Engineer: How does this antibody Fv sit on its target, a CdiI immunity protein domain-containing protein from Thalassospira?

Target: MAGGEMMVPDWPGRIVGDEGHDRIAACLVLDIQNAPEWAQIVLDRVDAIINGSEDHWEMAMNAYILKMDAAICEIAPAYEEQDEEIVWVPSLEFRAALVAWIEQIDQSTG

Starting design: VH: QVQLQESGPGLVKPSQTLSLTCSFSGFSFNILGSASGWIRQPSGKGLEWLAHINFVDYARYNPSLKSRLTISKDTSKNQVSLKITSVTAADTAVYFCAHNLQQGSLSYYWGQGTLVTVSS VL: DIQMTQSTSSLSASVGDRVTITCRASQSISNLLNWYQQKPGKAVKLLIYYADRLQSGVPSRFSGSGSGTDYTLTISSLQQEDFATYFCQQNSNPHPTFGQGTKLEIK

Computed backbone of the complex, before any changes:
């Protein structure tokens, strides 16, 4: 923040203030970050769910735990001290946000 | 570039508190989304996770040791510390600190380890 | 807790051998598994992450495979410097756990 630019997640249809969208955005900033290889691993896992290659998976990260099936992405706090509720968002919404985030990462390296 | 250095007492008597410090250099400690932690290895045995502390000071502990462990972070000094109370000979081990940026890219940075011996 | 089991505690092998080391999780971990190398007096080194991704700077003779609960580290042609202890570790849930280790010794 101070002394540098911070990317803010932005994707088609994002509503700032929507609890689910804001949680997706927090997950992108905190757990995906500016890490293109990691972002692509996560996208490949999301695509495996959506295309039916897998039916369910779980992934624990430093801020959030993701649980996903083809319809629903659950985003839960990873630590007991986090005073945040679990949110559920459409898996396609998470995918759209992640794809846009990857594009933002690519543009920020120029 | 990133370097982690453990510092510990070397020798601790049974029933005392073991205190360890990990100092980071080569980056800003205030990296959003990161976590730091401690792992130990008793002689001739496997690695045992002890604790993690994340970028906002939330901590997670190995359940079998939780009642004796306290992890803390001092961002102004770029340090993570671990305390283990009521030590016994079973706490003799090499202690490593580690740091990661994402859980899935876990533990890119490890310290060299510091030996702590619990002996009368 | 997710328990990680390395059923073989030690292996003897010669330079040039192909070596496999196995690791089993008590439940599916969705490829969230790392392999580490530890040599006496040295820091622990990450070899493989996400079950099959080679860490930067690690020789290509190392590879990982597996899915679900069963994972394998393979060294395709063993070199003198590969004699070490190898550990798996799961990151699927927020409580990381490690296998007991497999010590690879000179035959």
């Amino acid at each position: 923040m101070a002394g540098g630019e911070m990317m803010v997640p932005d994707w088609p249809g994002r509503i700032v203030g929507d609890e689910g969208h804001d949680r997706i955005a927090a997950c992108l900033v905190l757990d995906i970050q500016n890490a293109p290889e990691w972002a692509q691993i996560v996208l490949d896992r999301v695509d495996a769910i959506i295309n039916g290659s897998e039916d369910h998976w779980e992934m624990a990260m430093n801020a959030y735990i993701l649980k996903m099936d083809a319809a629903i992405c659950e985003i839960a706090p990873a630590y007991e001290e986090q005073d945040e509720e679990i949110v559920w968002v459409p898996s396609l919404e998470f995918r759209a946000a992640l794809v846009a985030w990857i594009e933002q990462i690519d543009q920020s390296t120029g | 570039q990133v370097q982690l250095q453990e510092s510990g007492p070397g020798l601790v008597k049974p029933s005392q508190t073991l205190s360890l410090t990990c100092s980071f250099s080569g980056f800003s400690f205030n990296i959003l989304g990161s976590a730091s932690g401690w792992i130990r290895q008793p002689s001739g045995k496997g690695l045992e996770w002890l604790a993690h502390i994340n970028f906002v000071d939330y901590a997670r502990y190995n359940p079998s040791l939780k009642s004796r462990l306290t992890i803390s972070k001092d961002t102004s000094k770029n340090q993570v510390s671990l305390k283990i109370t009521s030590v016994t000979a079973a706490d003799t081990a090499v202690y490593f600190c580690a740091h990661n940026l994402q859980q899935g890219s876990l533990s890119y940075y490890w310290g060299q380890g510091t030996l702590v011996t619990v002996s009368s | 807790d997710i328990q990680m089991t390395q059923s073989t505690s030690s292996l003897s092998a010669s330079v040039g051998d192909r070596v496999t080391i196995t690791c089993r999780a008590s439940q599916s971990i969705s490829n969230l598994l790392n392999w580490y190398q530890q040599k006496p007096g040295k820091a622990v080194k990450l070899l493989i992450y996400y079950a099959d991704r080679l860490q930067s700077g690690v020789p290509s003779r190392f590879s990982g495979s597996g899915s679900g609960t069963d994972y394998t580290l393979t060294i395709s042609s063993l070199q003198q410097e590969d004699f070490a202890t190898y550990f798996c570790q799961q990151n699927s849930n927020p409580h990381p756990t490690f296998g007991q280790g497999t010590k690879l010794e000179i035959k």

Analyst: Heavy-chain CDR-H2 lies against target L30, A63 and the loop around Y79, while CDR-H3 meets Q33, W38, M61 and N62. The light chain covers M59 and the helix bearing E37, I41 and R45. All structures and binding outcomes here are predicted, not measured. Numbering is sequential along each chain, and residues with no chain label are the target's. Each mutant builds on the parent, the best design so far.

Engineer: What does heavy-chain A59K/G104Q do? The alanine's backbone hydrogen-bonds to E81; the glycine grazes W38.

Analyst: Computed binding goes up, making this the parent. The lysine adds a salt bridge to E81, a plausible reason, since the glutamine finds no stable contact.

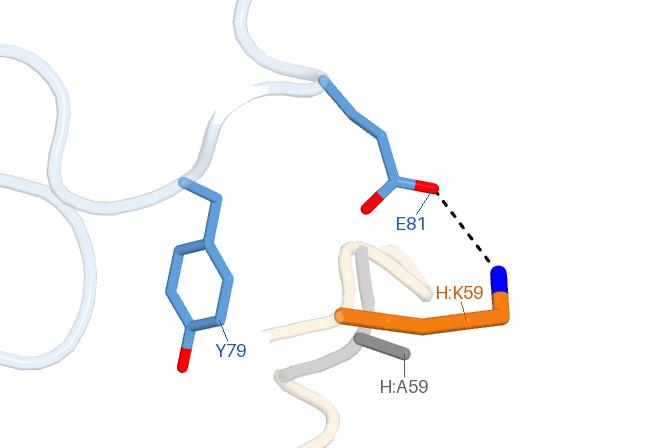
Heavy-chain A59K near Y79 and E81, with the old side chain gray, the new orange and target residues blue. In every panel, a dashed line is a polar contact in that particular model; the description keeps to bonds found in a majority of the models.

Engineer: And heavy-chain R60D with light-chain S92T? The arginine touches Y79 and bonds to A78's backbone; the serine bonds to the E58 and A60 backbones.

Analyst: It comes out far behind in the prediction. No reliable pose emerges, so repulsion between aspartate and this acidic target is only a guess.

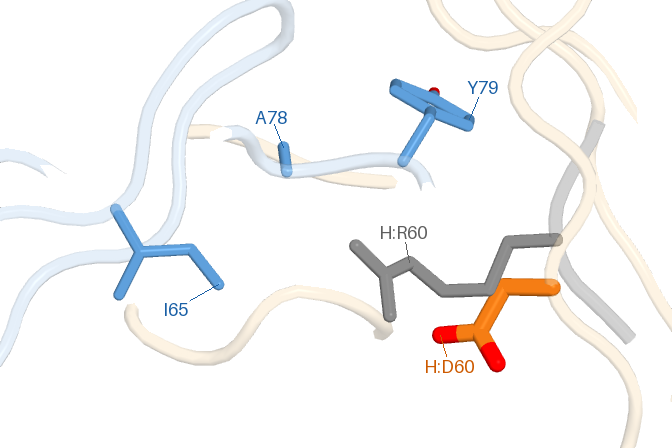
Heavy-chain R60D, overlaid on the parent's pose, near I65, A78 and Y79.

Engineer: What about heavy-chain Y58T with light-chain Y50L/R53N? The first tyrosine touches Y79, E81 and Q82, the second I41 and R45; the arginine pairs with E37.

Analyst: Computed binding falls sharply. Threonine keeps its neighbors, but leucine shifts to W38 and M59. Losing a hydrogen bond to R45 and salt bridges to E37 and E81 probably contributes.

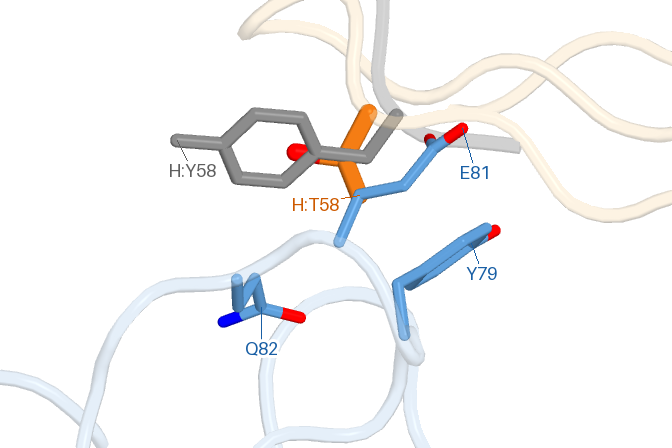
Heavy-chain Y58T beside Y79, E81 and Q82.

Engineer: Heavy-chain N54G/Q102K with light-chain S92F? The asparagine bonds to N62's backbone and touches Y79, the glutamine meets D31 and Q33, and the serine bonds to E58 and A60.

Analyst: This is expected to reduce affinity greatly. Phenylalanine rests on E58, but glycine and lysine only skim the target, suggesting a loosened heavy-chain grip.

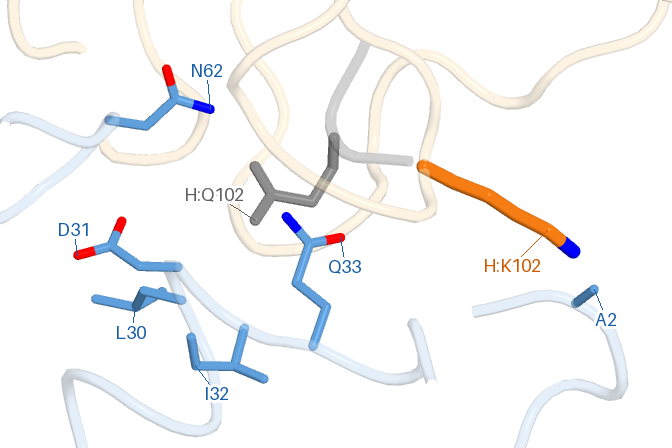
Heavy-chain Q102K near D31, Q33 and N62.

Engineer: Take heavy-chain Q103Y with light-chain N31Y/L32N. Only the leucine has a steady contact, with M59.

Analyst: It comes out ahead in the prediction and becomes the parent. The heavy-chain tyrosine meets A35 and W38, the light-chain tyrosine hydrogen-bonds to R45 and E54, and asparagine bonds to E58's backbone. Together these apparently outweigh salt bridges lost elsewhere.

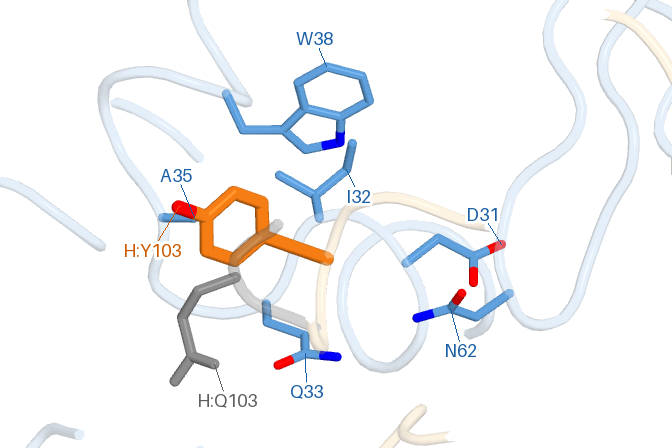
Heavy-chain Q103Y near A35 and W38, with the old binder overlaid on the new pose.

Engineer: How about light-chain Y50W/S92N/N93W? The tyrosine lies against W38, I41, R45 and M59 and bonds to W57; the serine bonds to E58; the asparagine grazes A60.

Analyst: Computed binding drops steeply. Light-chain W50 keeps the packing and light-chain W93 reaches A60 and I65, but hydrogen bonds to W57 and E58 disappear. Bulk seems a poor replacement for them.

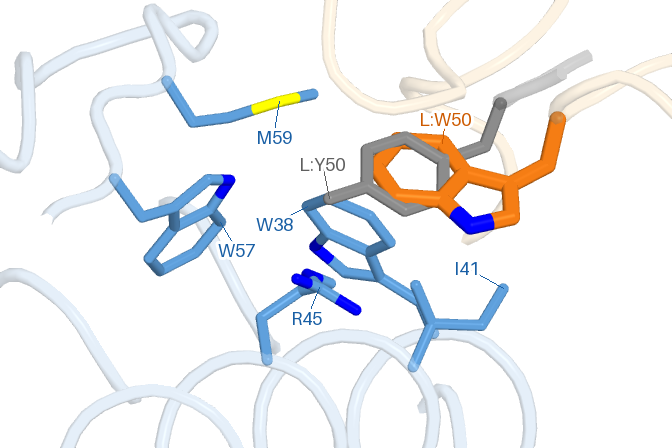
Light-chain Y50W among W38, I41, R45, W57 and M59.

Engineer: And heavy-chain G33E/R60A with light-chain P94V? The glycine's backbone bonds to N62, the arginine contacts A78 and Y79, and the proline touches I65.

Analyst: The set is expected to enhance affinity and is carried forward. Glutamate makes little contact, while alanine and valine both meet Y79, and valine also A78. Small nonpolar groups may suit that aromatic patch.

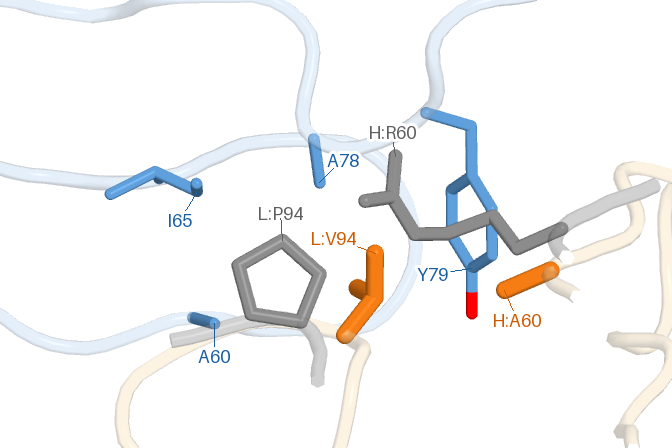
Light-chain P94V and heavy-chain R60A near I65, A78 and Y79.

Engineer: Heavy-chain L106D with light-chain Y50R? The leucine brushes W38; the tyrosine contacts I41, R45, M59 and W57.

Analyst: The pair is expected to hurt badly. Aspartate finds no partner. Arginine touches W38 and I41 but lacks the W57 bond, and its charge may sit poorly near R45.

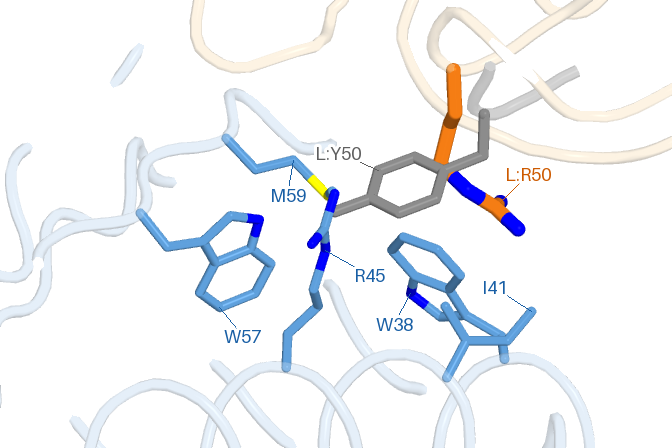
Light-chain Y50R among W38, I41, R45 and W57.

Engineer: What of heavy-chain A35I with light-chain R53Y/N93G? The alanine has no stable contact, the arginine touches I41, and the asparagine grazes A60.

Analyst: Computed binding goes down. Isoleucine reaches N62 and tyrosine keeps I41, but light-chain V94 leaves Y79, possibly because glycine loosens its loop.

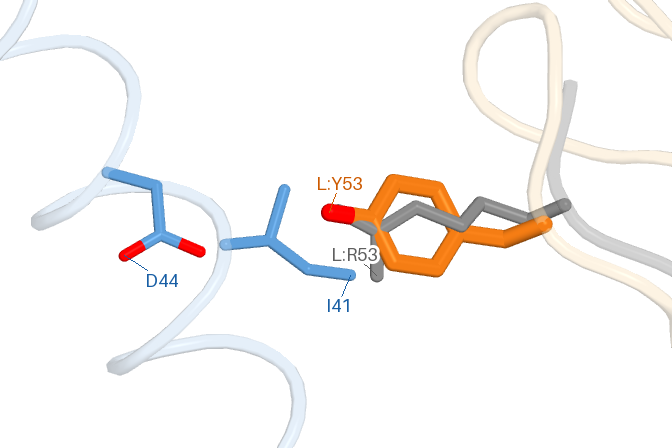
Light-chain R53Y near I41 and D44.

Engineer: Consider heavy-chain Y58M with light-chain S30N. The tyrosine covers Y79, E81 and Q82; the serine touches W57 and bonds to E58's backbone.

Analyst: This mutant falls behind in the prediction. Methionine keeps the same neighbors, while asparagine loses the hydrogen bond. Either that loss or the missing ring could be responsible.

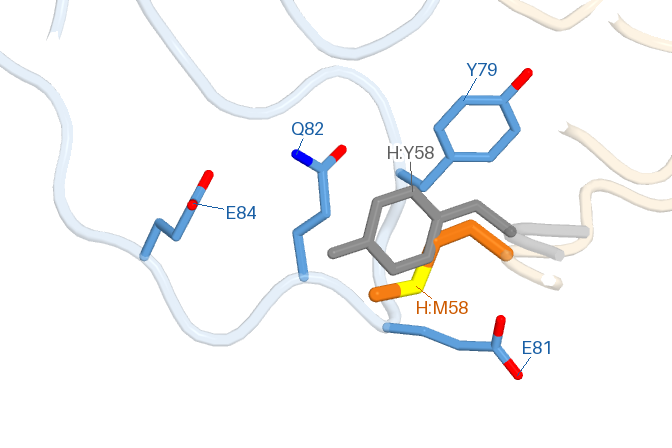
Heavy-chain Y58M beside Y79, E81 and Q82.

Engineer: Heavy-chain V56L with light-chain R53Y? The valine has no steady partner; the arginine rests on I41.

Analyst: Computed binding is about unchanged. Leucine reaches L30 and A63, and tyrosine retains I41. The effects may be small or may cancel.

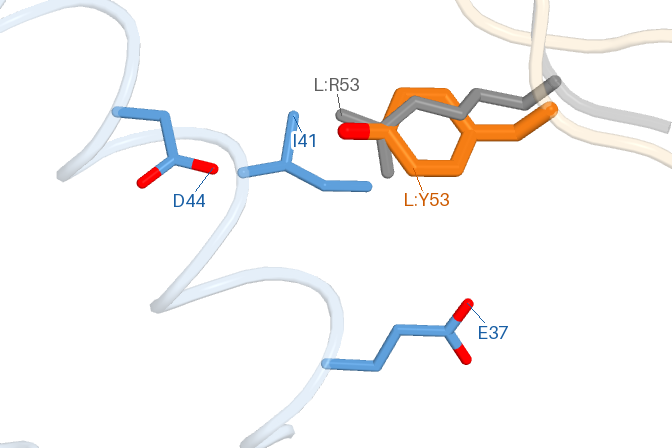
Light-chain R53Y near E37, I41 and D44.

Engineer: And heavy-chain Y103R with light-chain Y31R? In this parent the former has no steady contact; the latter lies against R45 and E54.

Analyst: They are expected to reduce affinity. The heavy-chain arginine reaches A35 and N62. The light-chain arginine pairs with E54 but sits near R45, which likely repels it.

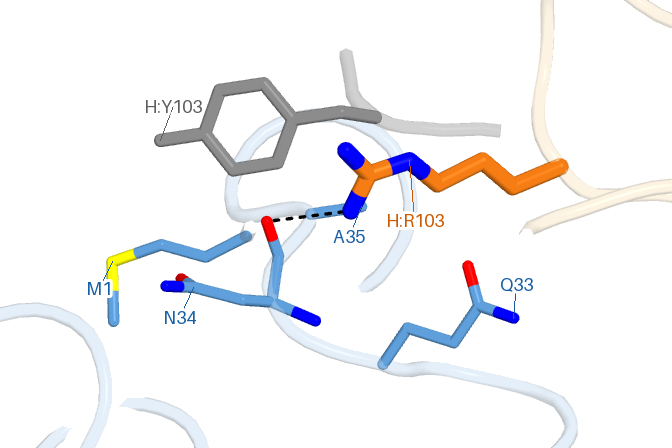
Heavy-chain Y103R near Q33 and A35, with the old binder overlaid on the new pose.

Engineer: What about heavy-chain F29I with light-chain V94W? Only the valine contacts the target, at A78 and Y79.

Analyst: Computed binding declines. Isoleucine stays uninvolved, tryptophan adds I65, and contacts with N62 rearrange. The contacts offer no clear cause.

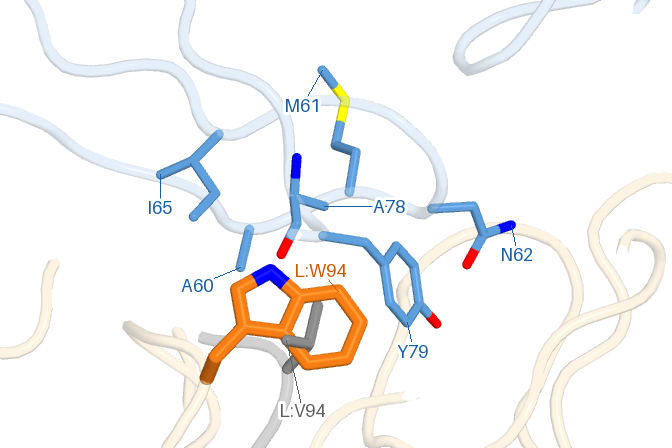
Light-chain V94W near I65, A78 and Y79.

Engineer: Heavy-chain A35I with light-chain A51T/S92L? Neither alanine has a stable contact, and the serine now just brushes A60.

Analyst: The prediction is roughly level. Isoleucine grazes N62, threonine stays unengaged, and leucine meets E58 and A60, so this parent seems not to need the serine.

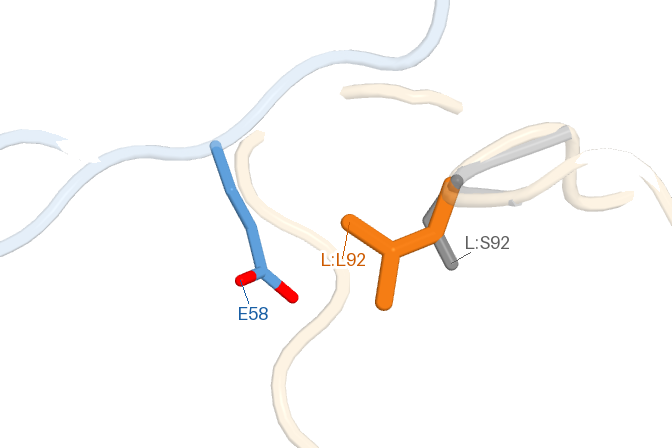
Light-chain S92L beside E58.

Engineer: How does heavy-chain Q102H/L106I fare? The old residues skim A35 and W38, respectively.

Analyst: Predicted affinity hardly moves. Both replacements lean on W38, and the histidine's backbone bonds to N62, but these extra contacts apparently add little.

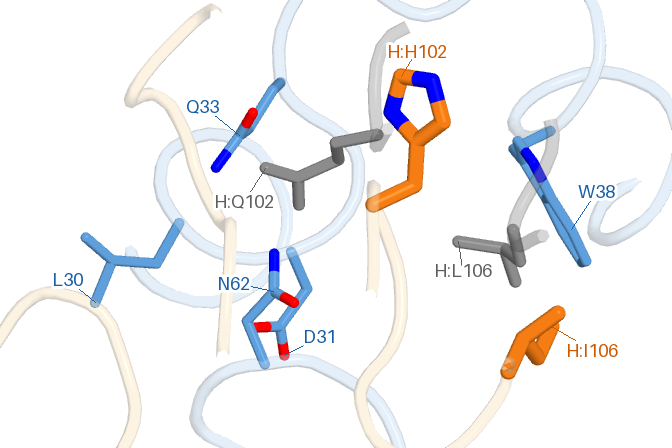
Heavy-chain Q102H/L106I near Q33, W38 and N62.

Engineer: Take heavy-chain Y58Q/A60M with light-chain Y31D. Both heavy-chain residues touch Y79, the tyrosine also E81 and Q82; the light-chain tyrosine spans R45 and E54.

Analyst: It comes out behind in the prediction. Methionine keeps Y79 and aspartate pairs with R45, but contact with E54, packing against E81 and other Y79 contacts are lost, probably outweighing the salt bridge.

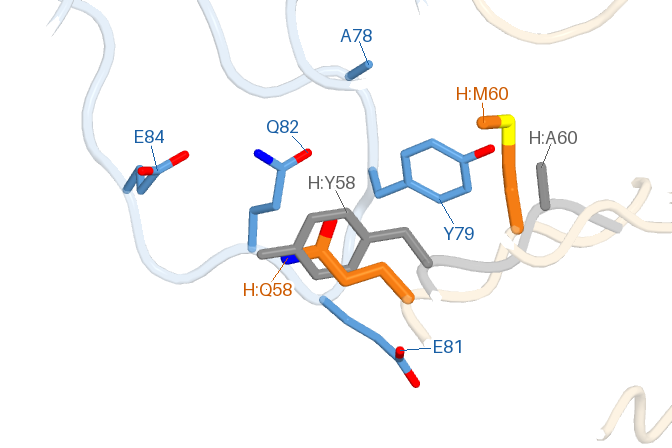
Heavy-chain Y58Q/A60M near Y79, E81 and Q82.

Engineer: And heavy-chain V56L/Y108Q? Neither old residue steadily touches the target.

Analyst: The pair is expected to help, giving a new parent. Leucine meets nonpolar L30 and A63, glutamine stays unengaged, and heavy-chain Y103 regains W38. Hydrophobic packing may contribute, but the same leucine brings no gain alongside light-chain R53Y, so neither substitution earns sole credit.

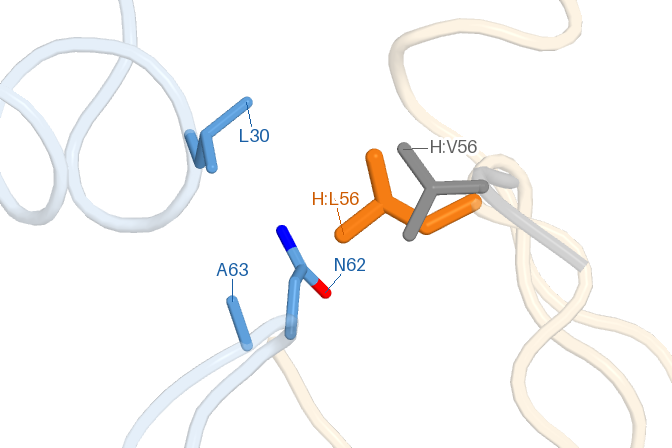
Heavy-chain V56L near L30, N62 and A63.

Engineer: Heavy-chain E33K with light-chain Y31G? The glutamate grazes Q33; the tyrosine hydrogen-bonds to R45 and E54.

Analyst: Computed binding goes down. Lysine engages Q33, but glycine gives up both of the tyrosine's partners, the likelier cause.

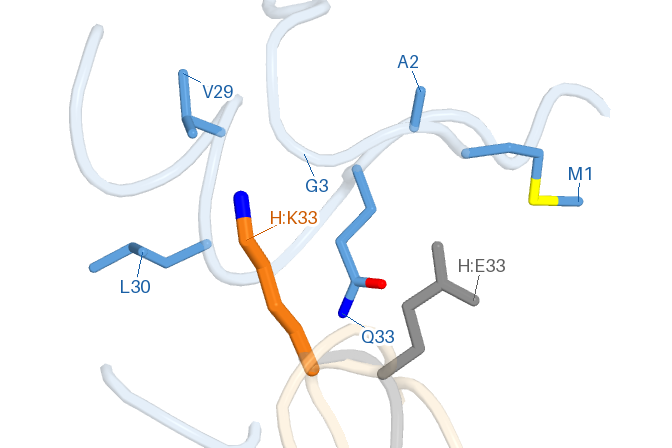
Heavy-chain E33K near L30 and Q33.

Engineer: Which design is best overall?

Analyst: The one carrying heavy-chain G33E/V56L/A59K/R60A/Q103Y/G104Q/Y108Q and light-chain N31Y/L32N/P94V. It comes out far ahead of the start in the prediction, with a confidently modelled interface.

Final design: VH: QVQLQESGPGLVKPSQTLSLTCSFSGFSFNILESASGWIRQPSGKGLEWLAHINFLDYKAYNPSLKSRLTISKDTSKNQVSLKITSVTAADTAVYFCAHNLQYQSLSQYWGQGTLVTVSS VL: DIQMTQSTSSLSASVGDRVTITCRASQSISYNLNWYQQKPGKAVKLLIYYADRLQSGVPSRFSGSGSGTDYTLTISSLQQEDFATYFCQQNSNVHPTFGQGTKLEIK

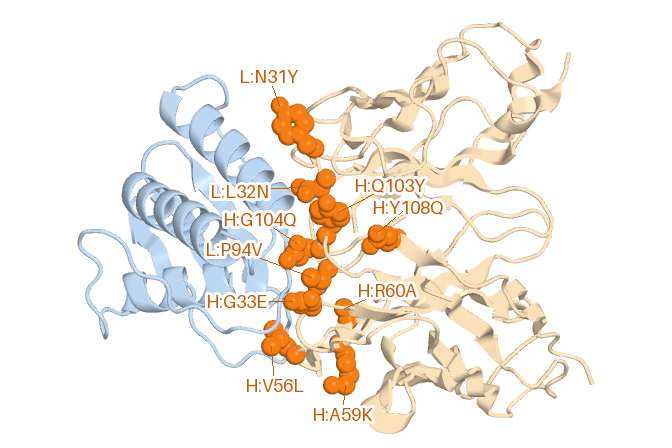
The final complex, with the target pale blue, the binder pale orange and substituted side chains as orange spheres.

Engineer: What does this target want from a binder?

Analyst: The substitutions come in groups, so each position's role is inferred. The predictions favor tyrosines, which can both pack and hydrogen-bond: light-chain Y50 against I41, R45, M59 and W57, and light-chain Y31 across the oppositely charged R45 and E54. Small polar light-chain S30 and N32 bond to E58's backbone.

Around Y79, they favor a ring at heavy-chain 58 and compact nonpolar residues at heavy-chain 60 and light-chain 94. Heavy-chain K59 and K66 complement acidic E81 and E80, heavy-chain N54 bonds to N62's backbone, and heavy-chain L56 and Y103 cover L30 and W38.

The predictions argue against replacing the tyrosines at light-chain 31 and 50 or heavy-chain 58, since every mutant doing so falls behind. They also suggest avoiding positive charge beside R45, aspartate at heavy-chain 60, and bulk that costs existing hydrogen bonds.